Scientist: What part of the target does this binder cover?

Colleague: A surface of strands and loops where lysines and arginines lie among hydrophobic side chains. The target is a Bacillaceae ferredoxin subunit of a nitrite reductase or a ring-hydroxylating dioxygenase. Every effect we discuss is computed from a predicted structure, and nothing is measured.

Scientist: The target sequence is: MMREVVFKKEDIEPGKMKSASLGKIPVVVCRTKDGEFYAYANRCLHQGAPLSEGALCGDTKRTDIHGNYEYIRDGEILRCPWHGLEYDIKNDGCMLAEPDKKLRSFNVTIEDDHVVVHK

The starting minibinder, 73 residues long, is: NVEYHRVILRRGYDRFDVGVEIDVDRRKILDAMLYRLYPDGSLKWIEDEEEKLSEREQRRIIEAILRYIRENQ

Co-folded model of the target and the binder:
């Protein structure tokens, strides 16, 4: 199946995610706090956890020479529910700890207020 | 009838976890997500066209899935 209408855009609040299928392929659809949609294969690269059961979080950034940290990009990091591995949903699903590993991505469009996932 | 299955594929000492969308009636793979499976259980998604499933690998995967379905009905 080349495309699937999965739900209405209001079915996902900004900063949240929802499981879906593209045909029979397990997919997770993420909505960032700025309202944009991203879709990935619903499988963590560490032991296969269903990513849709995790959370959208932010990232921490060291800000000065005292080792202070700042919480940034809230709602833009997909955190695995089992071991907390994190993926950058605005950067092609790349794993933060190992950027050469990434999730399979799927294109998302909004059509008549519905979320559509494409192969 | 379309189903989704995961199978283990070996290429020498390397193991791969393959997520397969299969048309059971047509005996045809519709989509495959190939992951390198490391000894610690971690995965790496393989997107490189040169590492995709061969026709022989596809036939063996189809046969294994169809056998599993038959034996578990």

Mutations are always in the binder, and each variant is compared with the template, the best design so far. What is the expected outcome of tyrosine in place of Met33 with lysine in place of Arg59?

Colleague: Probably much diminished binding. Met33 lies against the target's Ile25, Ala41 and Arg104, while Arg59, in the binder's helix, has no steady contact. The variant cannot be placed reliably. A rigid ring may fit poorly where flexible methionine sat, but the mutations aren't separated.

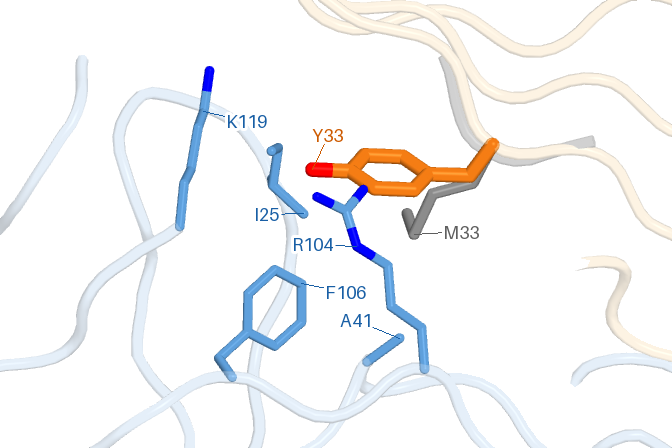
Tyrosine in place of Met33 near target Ile25, Ala41 and Arg104, with the old side chain gray, the new one orange and target residues blue. Dashes in these pictures mark polar contacts in a single prediction; the discussion ignores those that don't recur across predictions.

Scientist: Should glutamate in place of Leu30 be avoided?

Colleague: Yes, predicted binding drops sharply. Leu30, on the binder's third strand, only grazes target Lys119, yet the variant has no dependable bound position. So light a contact doesn't explain the loss.

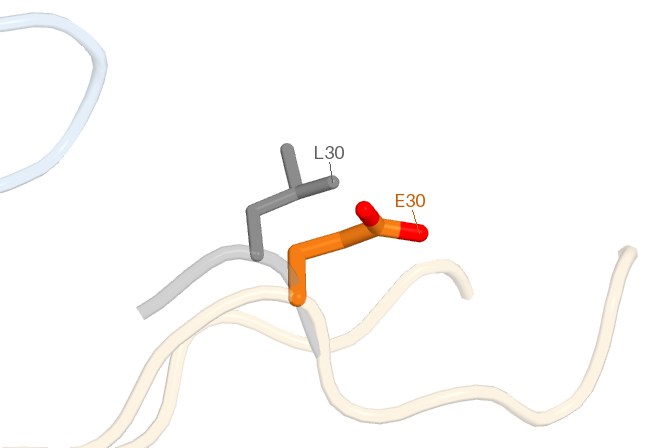
Glutamate in place of the binder's Leu30.

Scientist: I only have budget for improvements. Does tryptophan in place of Glu21 qualify?

Colleague: It doesn't; predicted binding falls steeply. From the second strand, Glu21 hydrogen-bonds to the target's Lys24 backbone, rests against its Ile25 and forms a salt bridge with its Lys119. Bulky, uncharged tryptophan probably cannot reproduce that combination, and no convincing complex emerges.

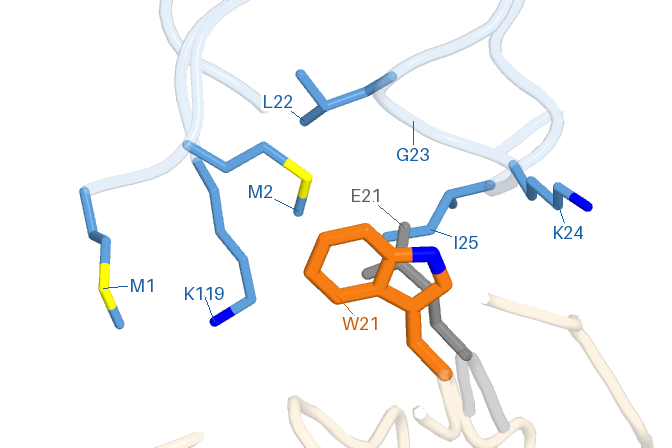
Tryptophan in place of Glu21, with target Lys24, Ile25 and Lys119.

Scientist: How does leucine in place of Ala32 stack up against the template?

Colleague: Ahead of it in predicted binding, so this becomes the template. Either residue at this third-strand position only brushes target Arg104. Elsewhere, binder Asp31 gains packing against target Lys119 and binder Glu47 against target Lys102, while binder Met33 leaves target Ile25. The larger side chain may help indirectly, by adjusting how the binder sits.

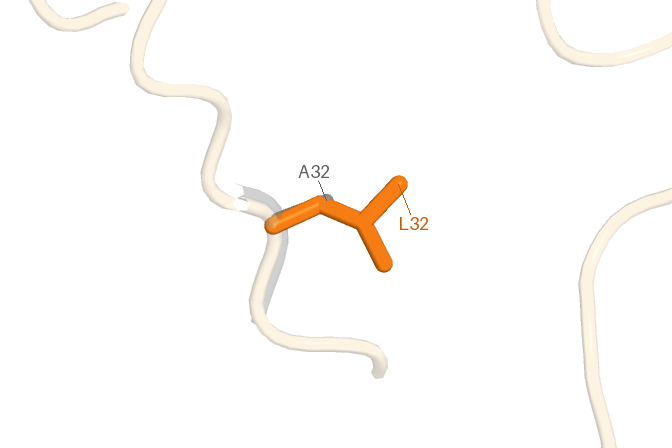
Leucine in place of the binder's Ala32.

Scientist: How is binding affected by glycine in place of Ser42 with threonine in place of Lys44?

Colleague: Negatively, the prediction says. Both lie on the fourth strand. Ser42 skims the target's Leu45, His46, Gln47 and Lys101, whereas glycine makes a backbone hydrogen bond with that histidine. Threonine keeps Lys44's contact with target Lys101 but loses its salt bridge to target Asp100. Which mutation costs more is unclear.

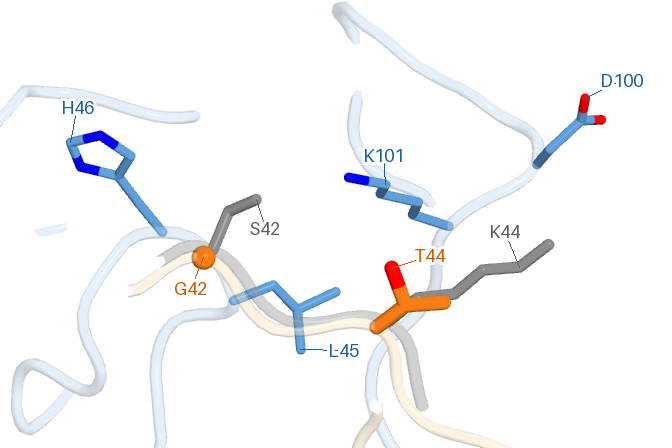
Glycine in place of Ser42 and threonine in place of Lys44, with target His46, Asp100 and Lys101.

Scientist: With methionine in place of Glu21, would binding suffer?

Colleague: Yes, it is expected to suffer badly, and the binder's placement becomes uncertain. Methionine is much closer to glutamate in size than tryptophan is, which suggests that the missing piece is the carboxylate, suited to the target's Lys119 and Lys24 backbone.

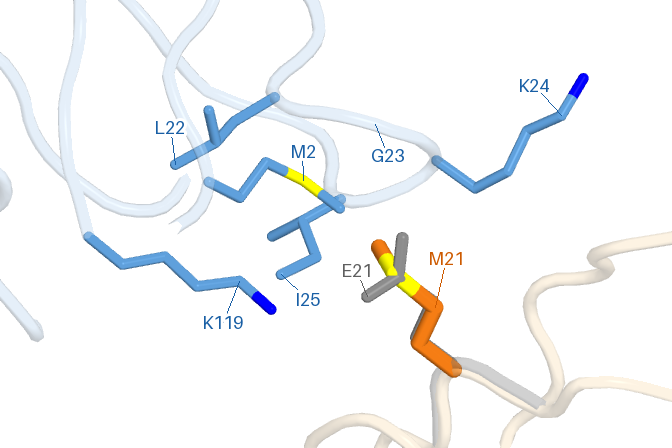
Methionine in place of Glu21, with target Lys24, Ile25 and Lys119.

Scientist: What should I expect from glutamate in place of Leu30 with glutamine in place of Ser42?

Colleague: Much weaker predicted binding. Both original residues touch the target only lightly, and the variant has no trustworthy arrangement to inspect. Glutamate at position 30 was damaging alone, so glutamine need not be responsible.

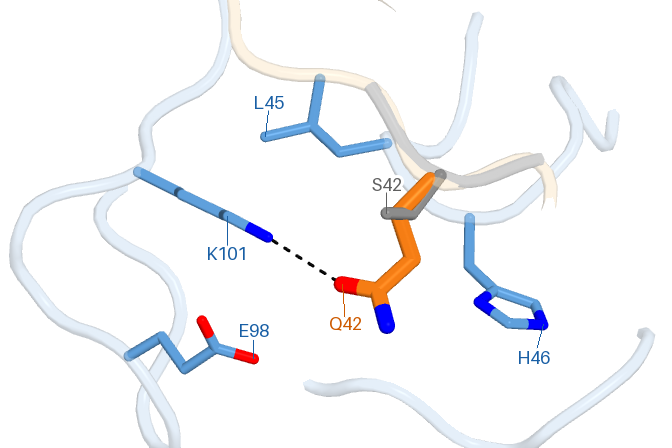
Glutamine in place of Ser42, with target Leu45, His46 and Lys101.

Scientist: Should I avoid serine in place of Asp17 with tyrosine in place of Trp45?

Colleague: Yes, modelled binding plunges, leaving no reliable complex. Asp17, on the second strand, forms a salt bridge with target Arg43. Trp45, on the fourth, spreads across the target's Lys102, Leu103 and Arg104. Removing the charge and shrinking the ring could each contribute.

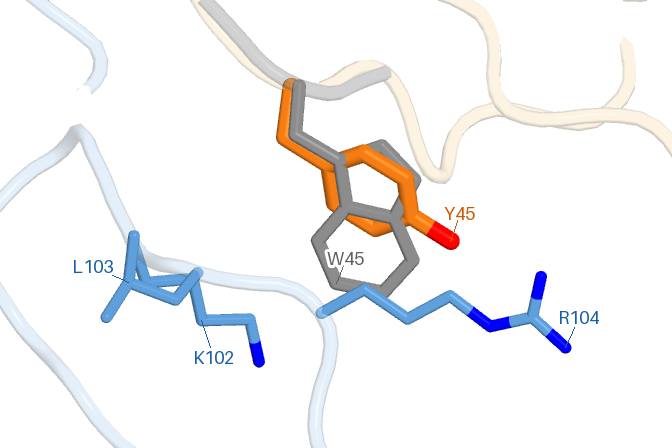
Tyrosine in place of Trp45, with target Lys102, Leu103 and Arg104.

Scientist: Does methionine in place of Glu47 earn a place in my budget?

Colleague: It doesn't; predicted binding goes down. This loop glutamate both lies against target Lys102 and pairs with its charge. Methionine keeps only the packing, so the salt bridge appears useful.

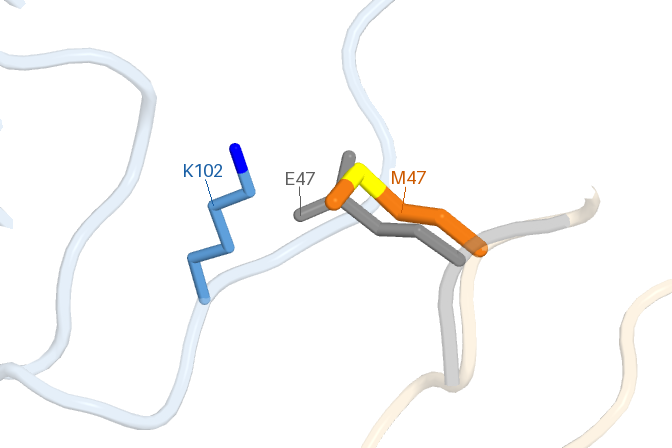
Methionine in place of Glu47, with target Lys102.

Scientist: How does glutamate in place of both Lys28 and Lys44 compare with the template?

Colleague: It is predicted to come out ahead, and both mutations carry forward. Position 28, on the third strand, has no steady target contact either way. Position 44 stays against target Lys101 but gives up the salt bridge to target Asp100. A more negative binder plausibly suits this positive surface, though neither mutation can take the credit alone.

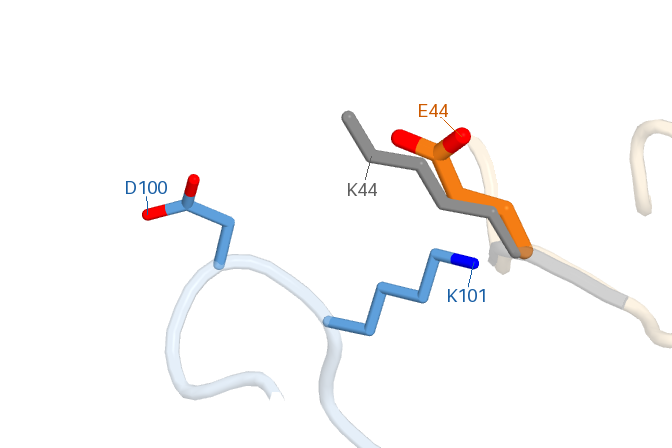
Glutamate in place of Lys44, with target Asp100 and Lys101.

Scientist: How do tyrosines in place of Glu21 and Leu43 affect binding?

Colleague: Very negatively in the prediction, with no clear docking position. Glu21's carboxylate is gone again, which may be enough. Leu43, on the fourth strand, nestles against the target's Arg43 and Leu45 and shares a backbone hydrogen bond with the latter, so a large ring there might also interfere.

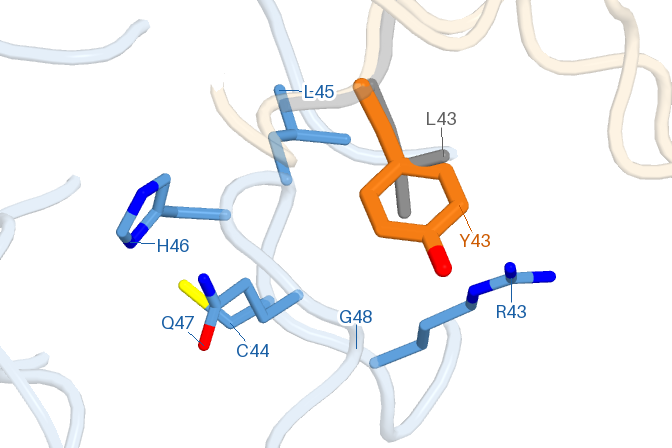
Tyrosine in place of Leu43, with target Arg43, Cys44 and Leu45.

Scientist: Would binding suffer with glutamine in place of Asp17?

Colleague: Yes, the computed loss is large, and the complex is no longer well defined. Glutamine can form hydrogen bonds, but it is longer and neutral. This lone mutation suggests that the salt bridge to target Arg43 is an important anchor.

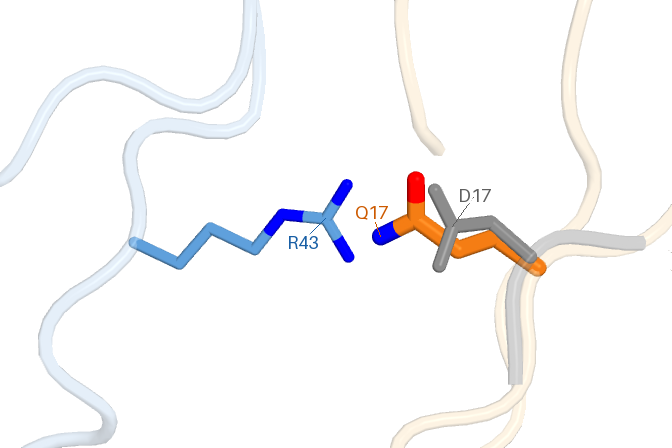
Glutamine in place of Asp17, with target Arg43.

Scientist: What is the likely outcome of methionine in place of Leu43 with glutamate in place of Trp45?

Colleague: Greatly diminished predicted binding, without a credible placement. Two packing residues change together. Glutamate might complement the target's Lys102 and Arg104 in charge, but it lacks tryptophan's broad face. Methionine's share in the loss is unknown.

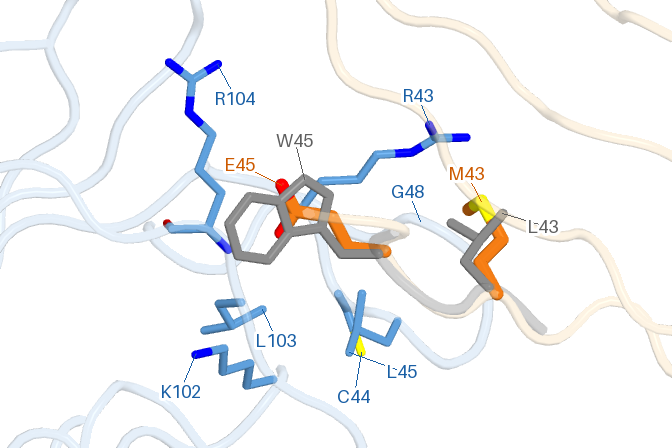
Methionine in place of Leu43 and glutamate in place of Trp45, with target Arg43, Leu45, Lys102, Leu103 and Arg104.

Scientist: Is glycine in place of Glu49 one to avoid?

Colleague: No, it boosts predicted binding and joins the template. Neither residue at this loop position contacts the target steadily. Binder Leu30 gains a backbone hydrogen bond to target Lys119, while binder Met33 loses the contact with target Ile25 that it had regained in the previous template. Glycine may let the loop relax, but the contacts don't establish a cause.

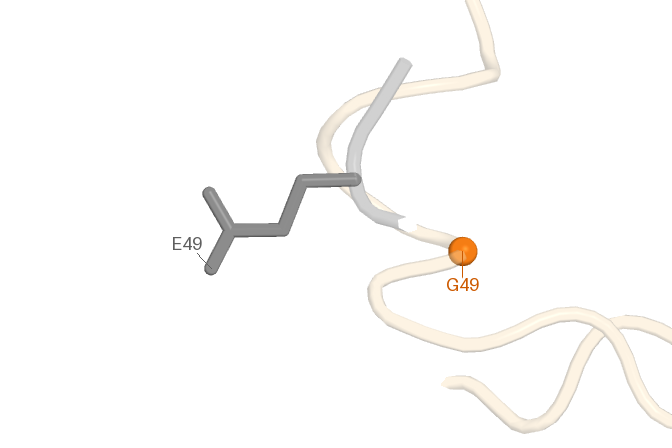
Glycine in place of the binder's Glu49.

Scientist: Does proline in place of Leu43 qualify as an improvement?

Colleague: It doesn't; expected binding is far lower, and the binder finds no reliable seat. Leu43 pairs backbone to backbone with target Leu45. Proline has no amide hydrogen and tends to distort strands, so it probably disrupts that pairing along with leucine's packing.

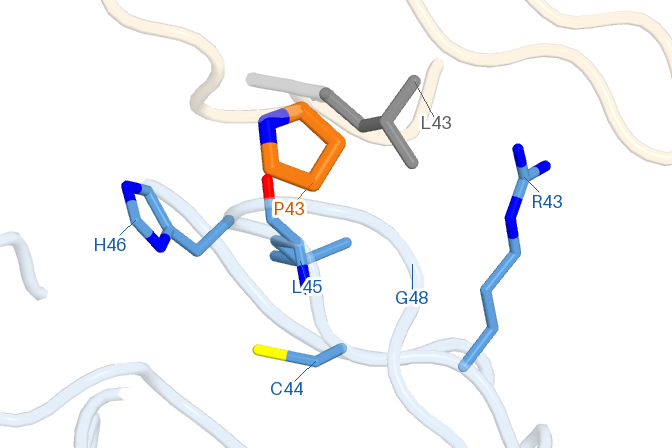
Proline in place of Leu43, with target Arg43, Cys44 and Leu45.

Scientist: Where does arginine in place of Val2 with tyrosine in place of Glu47 stand against the template?

Colleague: Far behind in predicted binding, with the bound arrangement unresolved. Val2, on the first strand, leans on target Lys24, which arginine could repel. Tyrosine also cannot keep Glu47's salt bridge to target Lys102. Either or both could matter.

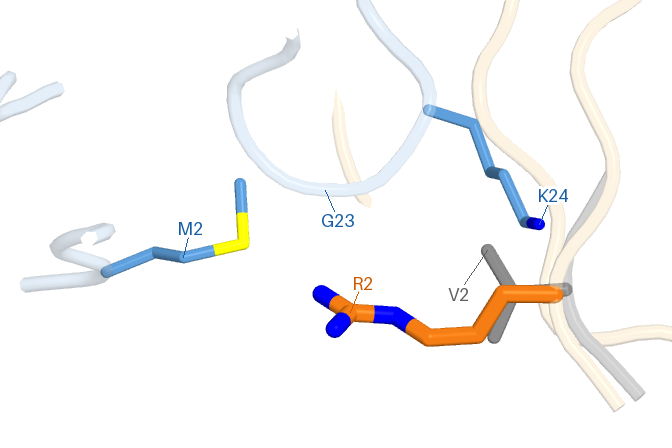
Arginine in place of Val2, with target Met2, Gly23 and Lys24.

Scientist: How is binding affected by tryptophan in place of Glu3 with methionine in place of Leu30?

Colleague: Very negatively, as modelled. Position 3, on the first strand, just grazes target Lys24 before and after. Position 30 loses its backbone hydrogen bond to target Lys119, while binder Met33 returns to target Ile25. These small shifts don't fully explain so large a drop.

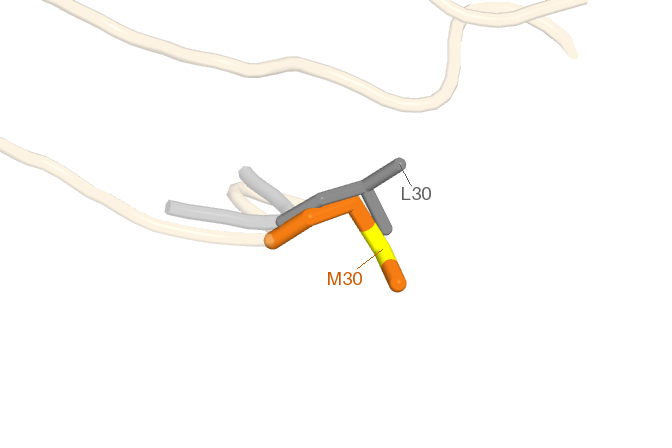
Methionine in place of the binder's Leu30.

Scientist: Would binding suffer with just tyrosine in place of Trp45?

Colleague: Yes, it is predicted to weaken. Tyrosine holds on to target Arg104 but loses the packing against target Lys102 and Leu103, although binder Met33 regains target Ile25. The smaller ring seems to cover too little of this patch.

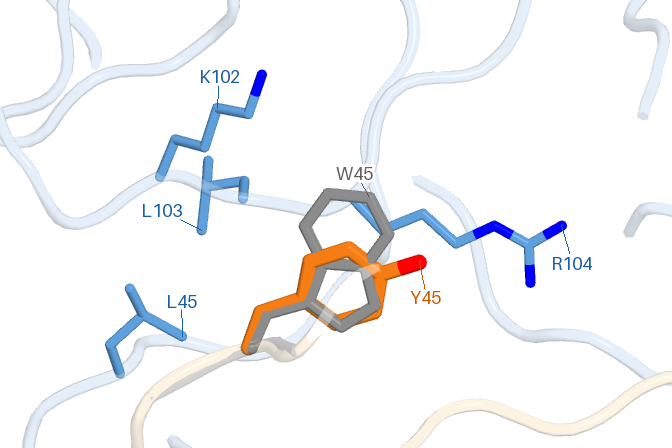
Tyrosine in place of Trp45, with target Leu45, Lys102, Leu103 and Arg104.

Scientist: What is expected of isoleucine in place of Tyr4 with tyrosine in place of Glu44?

Colleague: Probably far weaker binding, with no secure placement in the prediction. Tyr4, on the first strand, covers the target's Lys24, Ile25 and Pro26, and Glu44 sits against target Lys101. Isoleucine may cover less, and tyrosine removes a negative charge, but their effects can't be told apart.

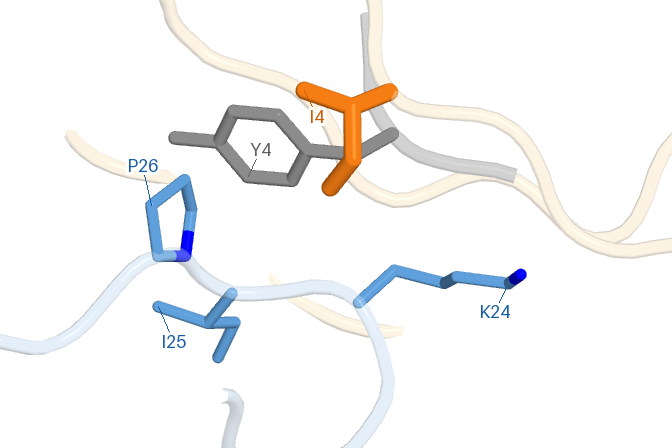
Isoleucine in place of Tyr4, with target Lys24, Ile25 and Pro26.

Scientist: Which design ranks best overall?

Colleague: The one with glutamate in place of Lys28 and Lys44, leucine in place of Ala32 and glycine in place of Glu49. Its predicted binding is far better than the starting design's, and its interface is modelled with confidence.

Its sequence is: NVEYHRVILRRGYDRFDVGVEIDVDRREILDLMLYRLYPDGSLEWIEDGEEKLSEREQRRIIEAILRYIRENQ

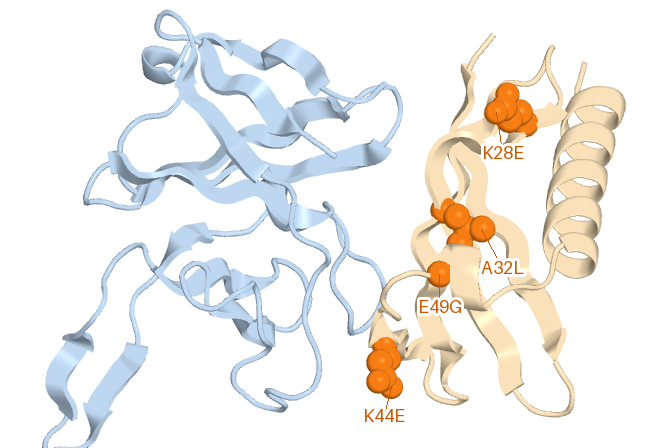
The whole final complex, with the target pale blue, the binder pale orange and side chains that differ from the start as orange spheres.

Scientist: So what does this target want from a binder?

Colleague: The predictions favor acidic side chains facing its positive ones. The binder's Asp17, Glu21 and Glu47 pair with the target's Arg43, Lys119 and Lys102 respectively, and single mutations support all three. Binder Asp31 also pairs with target Arg104, though no variant tests it.

They also favor broad packing, with tryptophan at binder position 45 across target Lys102 to Arg104, and leucine at binder position 43, its backbone paired with target Leu45. The binder's aromatic Tyr4 and hydrophobic Val2 and Met33 look worth keeping, although they change only in pairs of mutations. At or beyond the edge of the interface, the preference is for leucine at binder positions 30 and 32, glycine at 49, and glutamates at 28 and 44 taken together.

The predictions argue against neutralizing the salt-bridging acids, shrinking the binder's Trp45, and putting proline at its position 43. Negative charge also needs a suitable location, since glutamate in place of Leu30 sharply lowers predicted binding even against this positive surface.